Designing a nanobody against sulfurtransferase complex subunit TusC

Target, TusC: MSIAVIQTQNAKHNVAWHGQDMLLALASMDLNPQLILTGGGIELWLNNHDEIRNNRSLQKRYAMLELFDCPAPWINQRELDAVGYDADDFIAEVEILDDDAWQQRLADLTKVLTY

Starting nanobody (both chains are numbered sequentially): EVQLVESGGGLVQAGGSLRLFCAASGFTSSINPRAWLRQAPGKRREWVADITIRGRANYADSVKDRFTISRDNAKNTVSLQMNSLKPEDTAIYFCARLDLNPDDDDDDPLSFYLYWGQGTQVTVSS

The predicted pose of the binder on its target:
Amino acid sequence: MSIAVIQTQNAKHNVAWHGQDMLLALASMDLNPQLILTGGGIELWLNNHDEIRNNRSLQKRYAMLELFDCPAPWINQRELDAVGYDADDFIAEVEILDDDAWQQRLADLTKVLTY
Amino acid sequence: EVQLVESGGGLVQAGGSLRLFCAASGFTSSINPRAWLRQAPGKRREWVADITIRGRANYADSVKDRFTISRDNAKNTVSLQMNSLKPEDTAIYFCARLDLNPDDDDDDPLSFYLYWGQGTQVTVSS
Repeated sequence: MSIAVIQTQNAKHNVAWHGQDMLLALASMDLNPQLILTGGGIELWLNNHDEIRNNRSLQKRYAMLELFDCPAPWINQRELDAVGYDADDFIAEVEILDDDAWQQRLADLTKVLTY
Repeated sequence: EVQLVESGGGLVQAGGSLRLFCAASGFTSSINPRAWLRQAPGKRREWVADITIRGRANYADSVKDRFTISRDNAKNTVSLQMNSLKPEDTAIYFCARLDLNPDDDDDDPLSFYLYWGQGTQVTVSS
């Protein structure tokens, strides 16, 4: 595992869609990219927070990640606690990391693309 | 552009078995999940099974434990082993791959499978 895509903005921002395009491109090349959700990007995984743009559903496209065998996205536990969400609020599985695991996992990455 | 060609269909008695094959032709530099769909006479096309790029399979409840999907990435082929066939399995079977940029069509829940072949007929007599 060496490539990650960090999503920092919700679906109302163009960069969120660009990050999704990059993630799926990396997945289709069998690079097994790691999705990371922080800040506004956490909303990309929330129930009832889908966005339709140019007749495309952002969350339906994220559902394809399972078919590419991509790992569940990472979310920092402290950030999650601050916004008051739990696992049942998400459209699919997430991996929740405390601050120590978060820092260690980020340090192990070799390429990070931030959107 | 990749074209999908199905084969292996035919007429079989209830309780029998068939193996369907899907070959992909044309040039491709990407890997893509595969699915089998079917359309019975007078019915809408329905999802039967899919297989992830690393070989994890999912099945519709109606075929679970009777059908097995598999893939050979070196040969770029997918197959569907169908056992304990029932008359209800009579349909045209299509091999499909995902469209990474599908239109969001509320009237077609299978819109993600925009690339499929000509199909192969399976007829199960009782």

All structures and binding effects described here are predicted by computation rather than measured.

Q: Is predicted binding to TusC preserved, improved, or reduced following D99R/D104E in the binder?

A: Greatly reduced. In the starting CDR3 loop, D99 grazes target M64, while D104 forms a salt bridge with target K60 and a backbone hydrogen bond with target N55. Reversing one charge and lengthening the other acid may upset this loop's fit, but the design has no reliable pose to inspect. The starting nanobody remains the parent sequence.

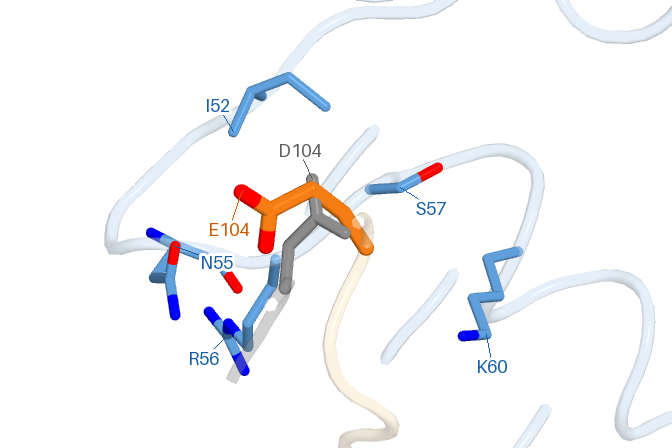
D104E, with the old side chain gray, the new one orange, and target I52, N55, R56, S57 and K60 blue. The close-ups each come from a single predicted structure, whose polar contacts are dashed; the description keeps to bonds found in a majority of the models.

Q: Would the P33L/R56N variant be expected to outcompete the parent sequence for the target?

A: No, plausibly it would lose badly. Binder P33 in CDR1 rests against target L67 and F68, and binder R56 in CDR2 pairs with target D69 and hydrogen-bonds to the target's E66 backbone. The variant cannot be placed confidently, perhaps because short, neutral asparagine cannot replace arginine beside these acids.

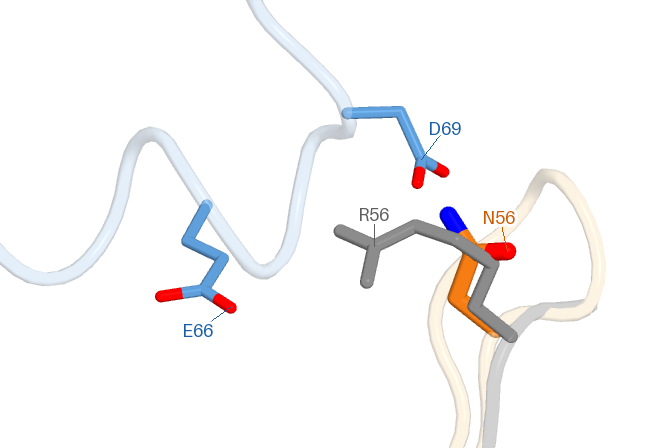
Binder R56N overlaid on the parent pose, near target E66 and D69.

Q: Would you classify predicted binding after D50L/I53H/R56L/D103P as increased, decreased, or unchanged?

A: Sharply decreased, with no convincing complex. Binder D50 and D103 make only marginal contact in the parent, but I53 lies against target F68 and hydrogen-bonds through its backbone to target L67 and D69. A more polar histidine there and the loss of binder R56's charge are both plausible causes.

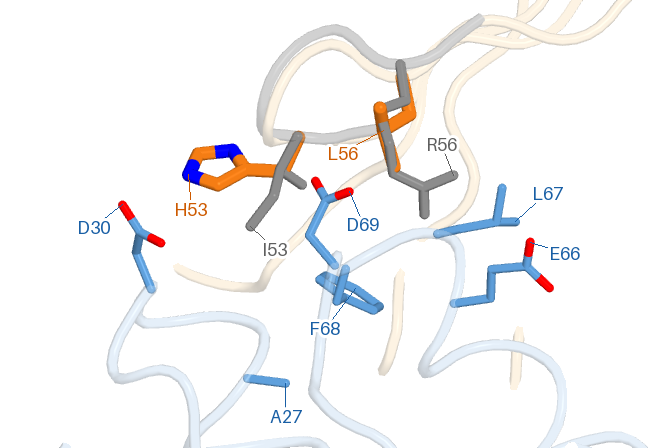
Binder I53H/R56L overlaid on the parent pose, near target E66, L67, F68 and D69.

Q: After D50G/D106G, how well is this nanobody predicted to bind?

A: Probably far less well than before. Binder D50 only brushes target L67, and binder D106 target K60, so contacts do not explain why the design lacks a dependable pose. Two glycines might loosen the binding loops.

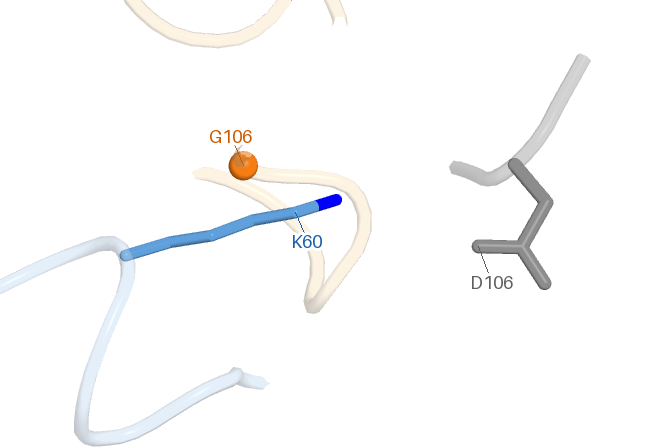
D106G overlaid on the parent pose, near target K60.

Q: Is modelled binding preserved, improved, or reduced following P33G/L98R/N101L/D106M?

A: Greatly reduced, and the pose is uncertain. In the parent, binder P33 and L98 cover the target's hydrophobic M64, L67 and F68, while binder N101 hydrogen-bonds to target R61. The substitutions remove a ring, put a charge against that patch and take away a polar side chain's bond, any of which could be costly.

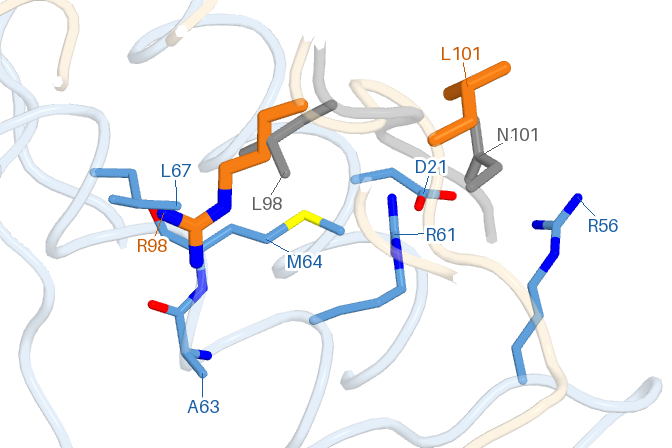
L98R/N101L overlaid on the parent pose, near target R56, R61, M64 and L67.

Q: Would the D104F/P109R variant be predicted to outcompete the parent sequence?

A: Yes, plausibly it would. Binder F104 gives up the salt bridge to target K60 but keeps the backbone bond to N55 and lies against S57 and K60, whose long aliphatic stem can suit a ring. Binder R109 forms a salt bridge with target E66, where proline had no lasting contact. Either gain may offset the backbone bond lost between binder I31 and target S28. This design becomes the parent sequence.

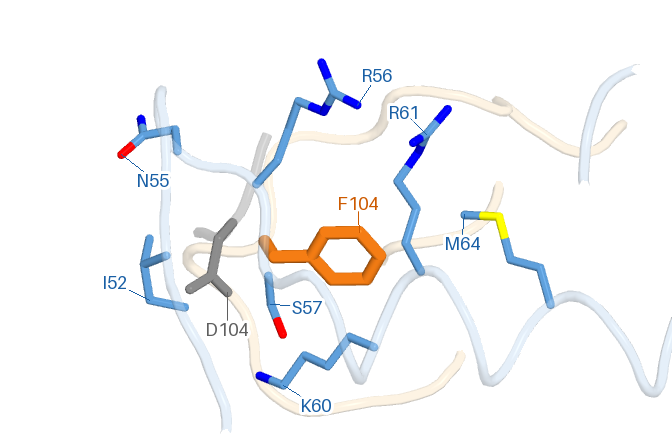
D104F among target N55, S57, K60, R61 and M64.

Q: Does I53R/R109I leave computed binding increased, decreased, or unchanged?

A: Sharply decreased, with no trustworthy pose. Isoleucine at binder 109 cannot keep the salt bridge to target E66, and arginine at binder 53 puts a charge where a hydrophobic side chain met target F68. Either could explain the loss.

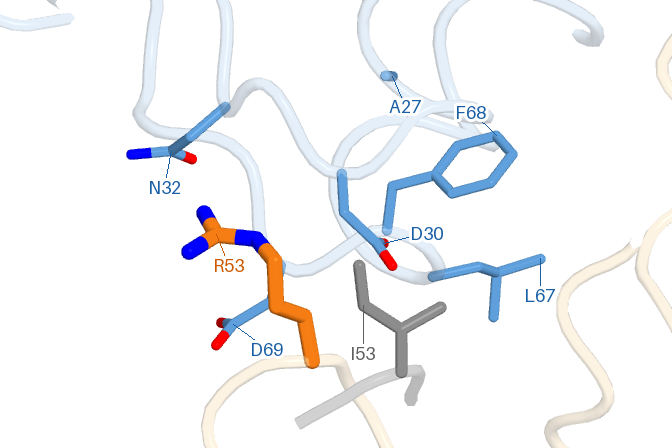
I53R near target D30, L67, F68 and D69.

Q: After L114G, how well is the nanobody expected to bind?

A: Probably better than before. Neither leucine nor glycine here holds any steady contact with the target, so the effect is presumably indirect, perhaps letting CDR3 settle differently. Binder D103 gains a salt bridge to target R56 and binder F112 reaches target A63, while binder N101 loses its hydrogen bond to target R61. L114G joins the parent sequence.

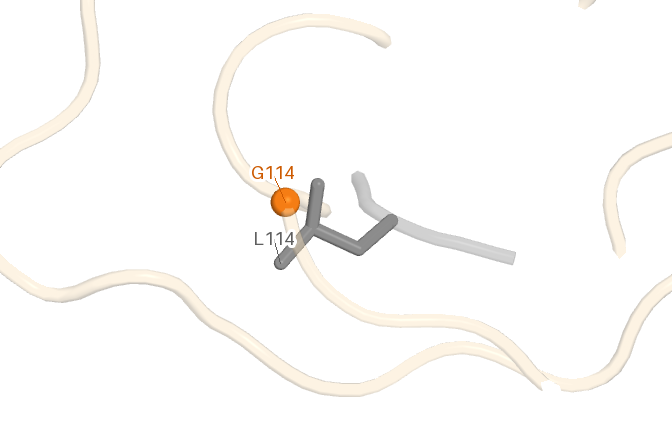
L114G, with no target residue near enough to show.

Q: Is predicted binding preserved, improved, or reduced following D50V/R56N/L100Y/F104Y?

A: Greatly reduced, leaving no clear binding mode. Binder R56 now pairs with both target E66 and D69, and asparagine forfeits those salt bridges. The tyrosines also add bulk and hydroxyl groups where binder L100 meets target F68 and binder F104 meets target S57, K60 and R61, so crowding may contribute.

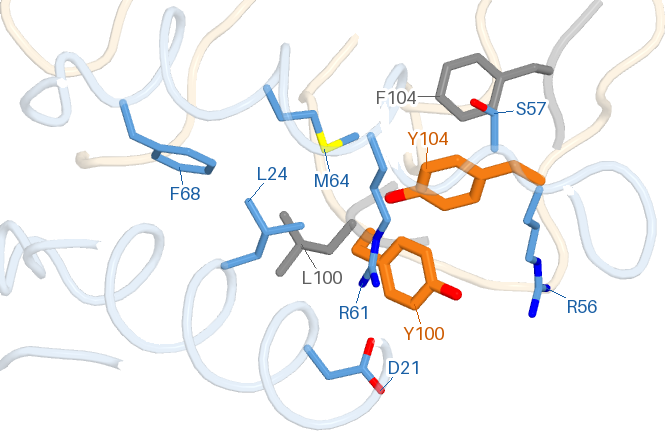
L100Y/F104Y overlaid on the parent pose, near target S57, R61, M64 and F68.

Q: Would the N32D variant be expected to outcompete the parent sequence?

A: Plausibly not; they look evenly matched. Binder N32 skims target S28, and aspartate makes no persistent contact. Binder S30 gains a hydrogen bond to the target's S28 backbone as binder I31 leaves target D30, small shifts that may cancel. The substitution is not kept.

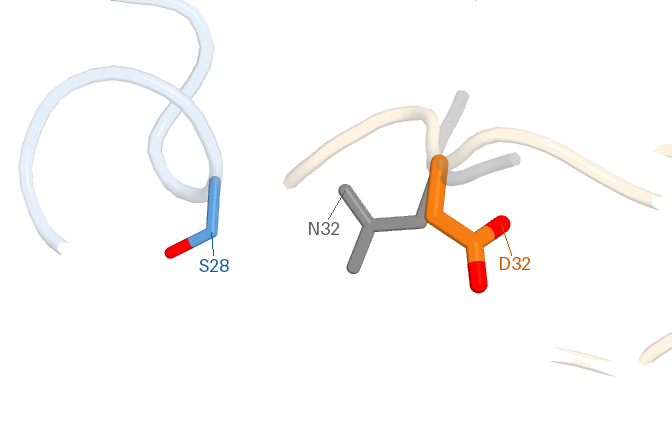
Binder N32D beside target S28.

Q: Would you classify modelled binding after P33L/D103L/F104I/F112R as increased, decreased, or unchanged?

A: Decreased. Binder L33 still meets target L67 and F68, but L103 cannot form the salt bridge to target R56. Binder I104 keeps the backbone bond to target N55 while losing the ring's contacts with K60 and R61. Binder R112 touches only target M64, where phenylalanine also covered A63 and L67. Lost charge pairing and thinner packing may both count.

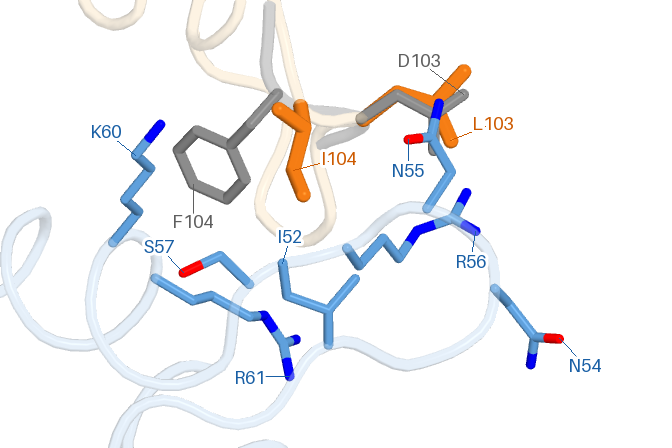
F104I/D103L near target N55, R56, S57, K60 and R61.

Q: After P33V/R54G/F104D/R109V, how well is the nanobody predicted to bind?

A: Probably much less well than before, and no reliable complex emerges. The design removes both the F104 ring and R109's salt bridge to target E66, undoing a pair that helped earlier. It also drops binder R54's salt bridge to target D30 and alters binder P33, so no single cause can be assigned.

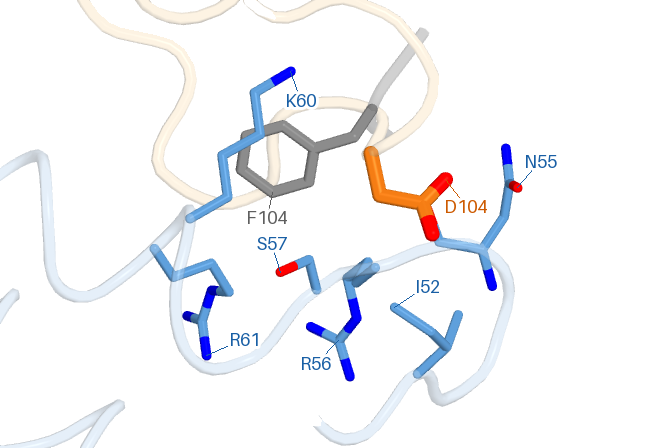
F104D near target N55, S57, K60 and R61.

Q: Is computed binding preserved, improved, or reduced following I53V/L100S/D108G/R109L?

A: Greatly reduced, with no well-defined pose. Binder I53 and L100 both lean on target F68, and their smaller replacements would probably cover it less well. The salt bridges from binder D108 to target K60 and binder R109 to target E66 also become impossible.

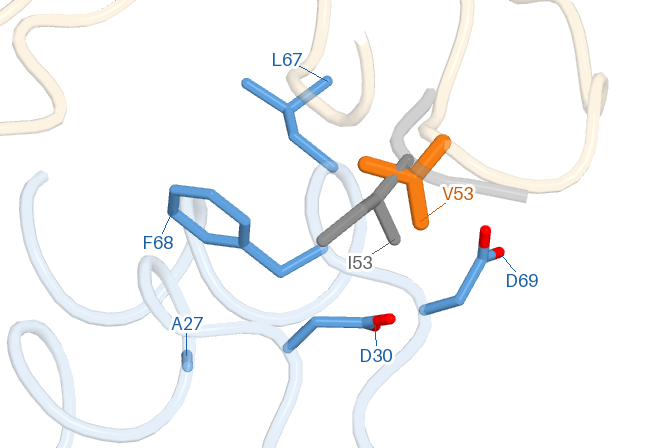
I53V near target D30, L67, F68 and D69.

Q: Would the R54G/N101D/F112L/Y113F variant be predicted to outcompete the parent sequence?

A: Yes, plausibly it would. Binder G54 loses the salt bridge to target D30 but keeps its backbone bond to D69. Binder D101 forms a salt bridge with target R56, where asparagine had a backbone hydrogen bond. Binder L112 retains only target M64, while F113 settles against target L67, which tyrosine scarcely reached.

Elsewhere, binder D50 gains contact with target L67, and binder T52 and N58 with target E66, while binder I31 and L98 lose target D30 and L67 respectively. Better charge matching and rearranged packing may share the credit. All four substitutions are carried forward.

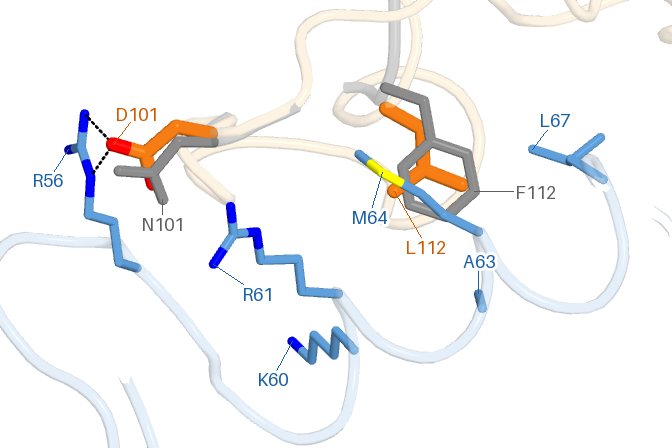
F112L/N101D near target R56, R61, A63, M64 and L67.

Q: Does N32P/R56Y/D103E/F104Y leave predicted binding increased, decreased, or unchanged?

A: Sharply decreased, without a credible pose. Tyrosine cannot reproduce binder R56's salt bridges to target E66 and D69, a likely cost. The design also lengthens the acid facing target R56, adds a hydroxyl to the binder's F104 ring and constrains CDR1 with proline, so the causes cannot be separated.

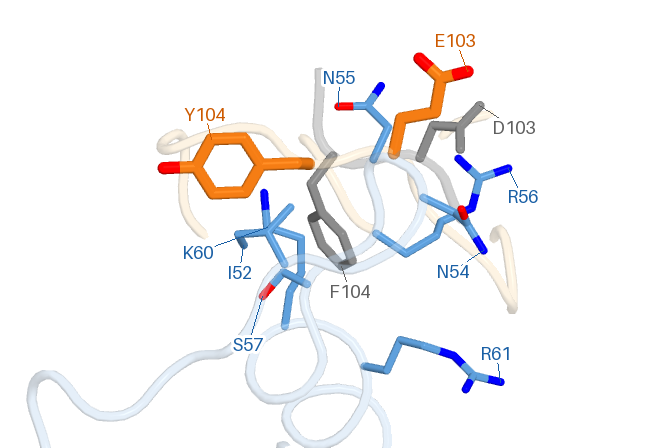
F104Y/D103E near target N55, R56, S57, K60 and R61.

The best design carries R54G/N101D/D104F/P109R/F112L/Y113F/L114G. It has a confidently modelled interface and is predicted to bind far better than the starting nanobody.

Final sequence: EVQLVESGGGLVQAGGSLRLFCAASGFTSSINPRAWLRQAPGKRREWVADITIGGRANYADSVKDRFTISRDNAKNTVSLQMNSLKPEDTAIYFCARLDLDPDFDDDDRLSLFGYWGQGTQVTVSS

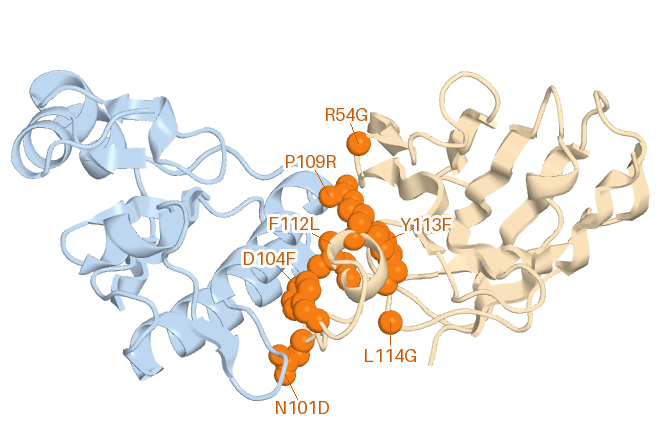
The final complex, with TusC pale blue, the nanobody pale orange and side chains that differ from the start as orange spheres.

The predictions favor a binder that covers the target's M64, L67 and F68 with nonpolar side chains, here P33, I53, L98, L100, P102, L112 and F113. Backbone hydrogen bonds from binder positions 53, 54, 100 and 104 hold the loops alongside. The favored designs also have phenylalanine at binder 104, against target S57, K60 and R61, and glycine at binder 114, the only improvement isolated as a single substitution.

Around that patch, the predictions favor complementary charges: binder R56 facing target E66 and D69, binder R109 facing target E66, binder D101 and D103 facing target R56, and binder D108 facing target K60. The salt bridges originally made by binder 54 and 104 appear dispensable.

The predictions argue against replacing binder R56 or R109, disturbing binder I53 or L100, or putting arginine in place of hydrophobic residues on the patch. Every design that does so fares worse, although each also carries other substitutions.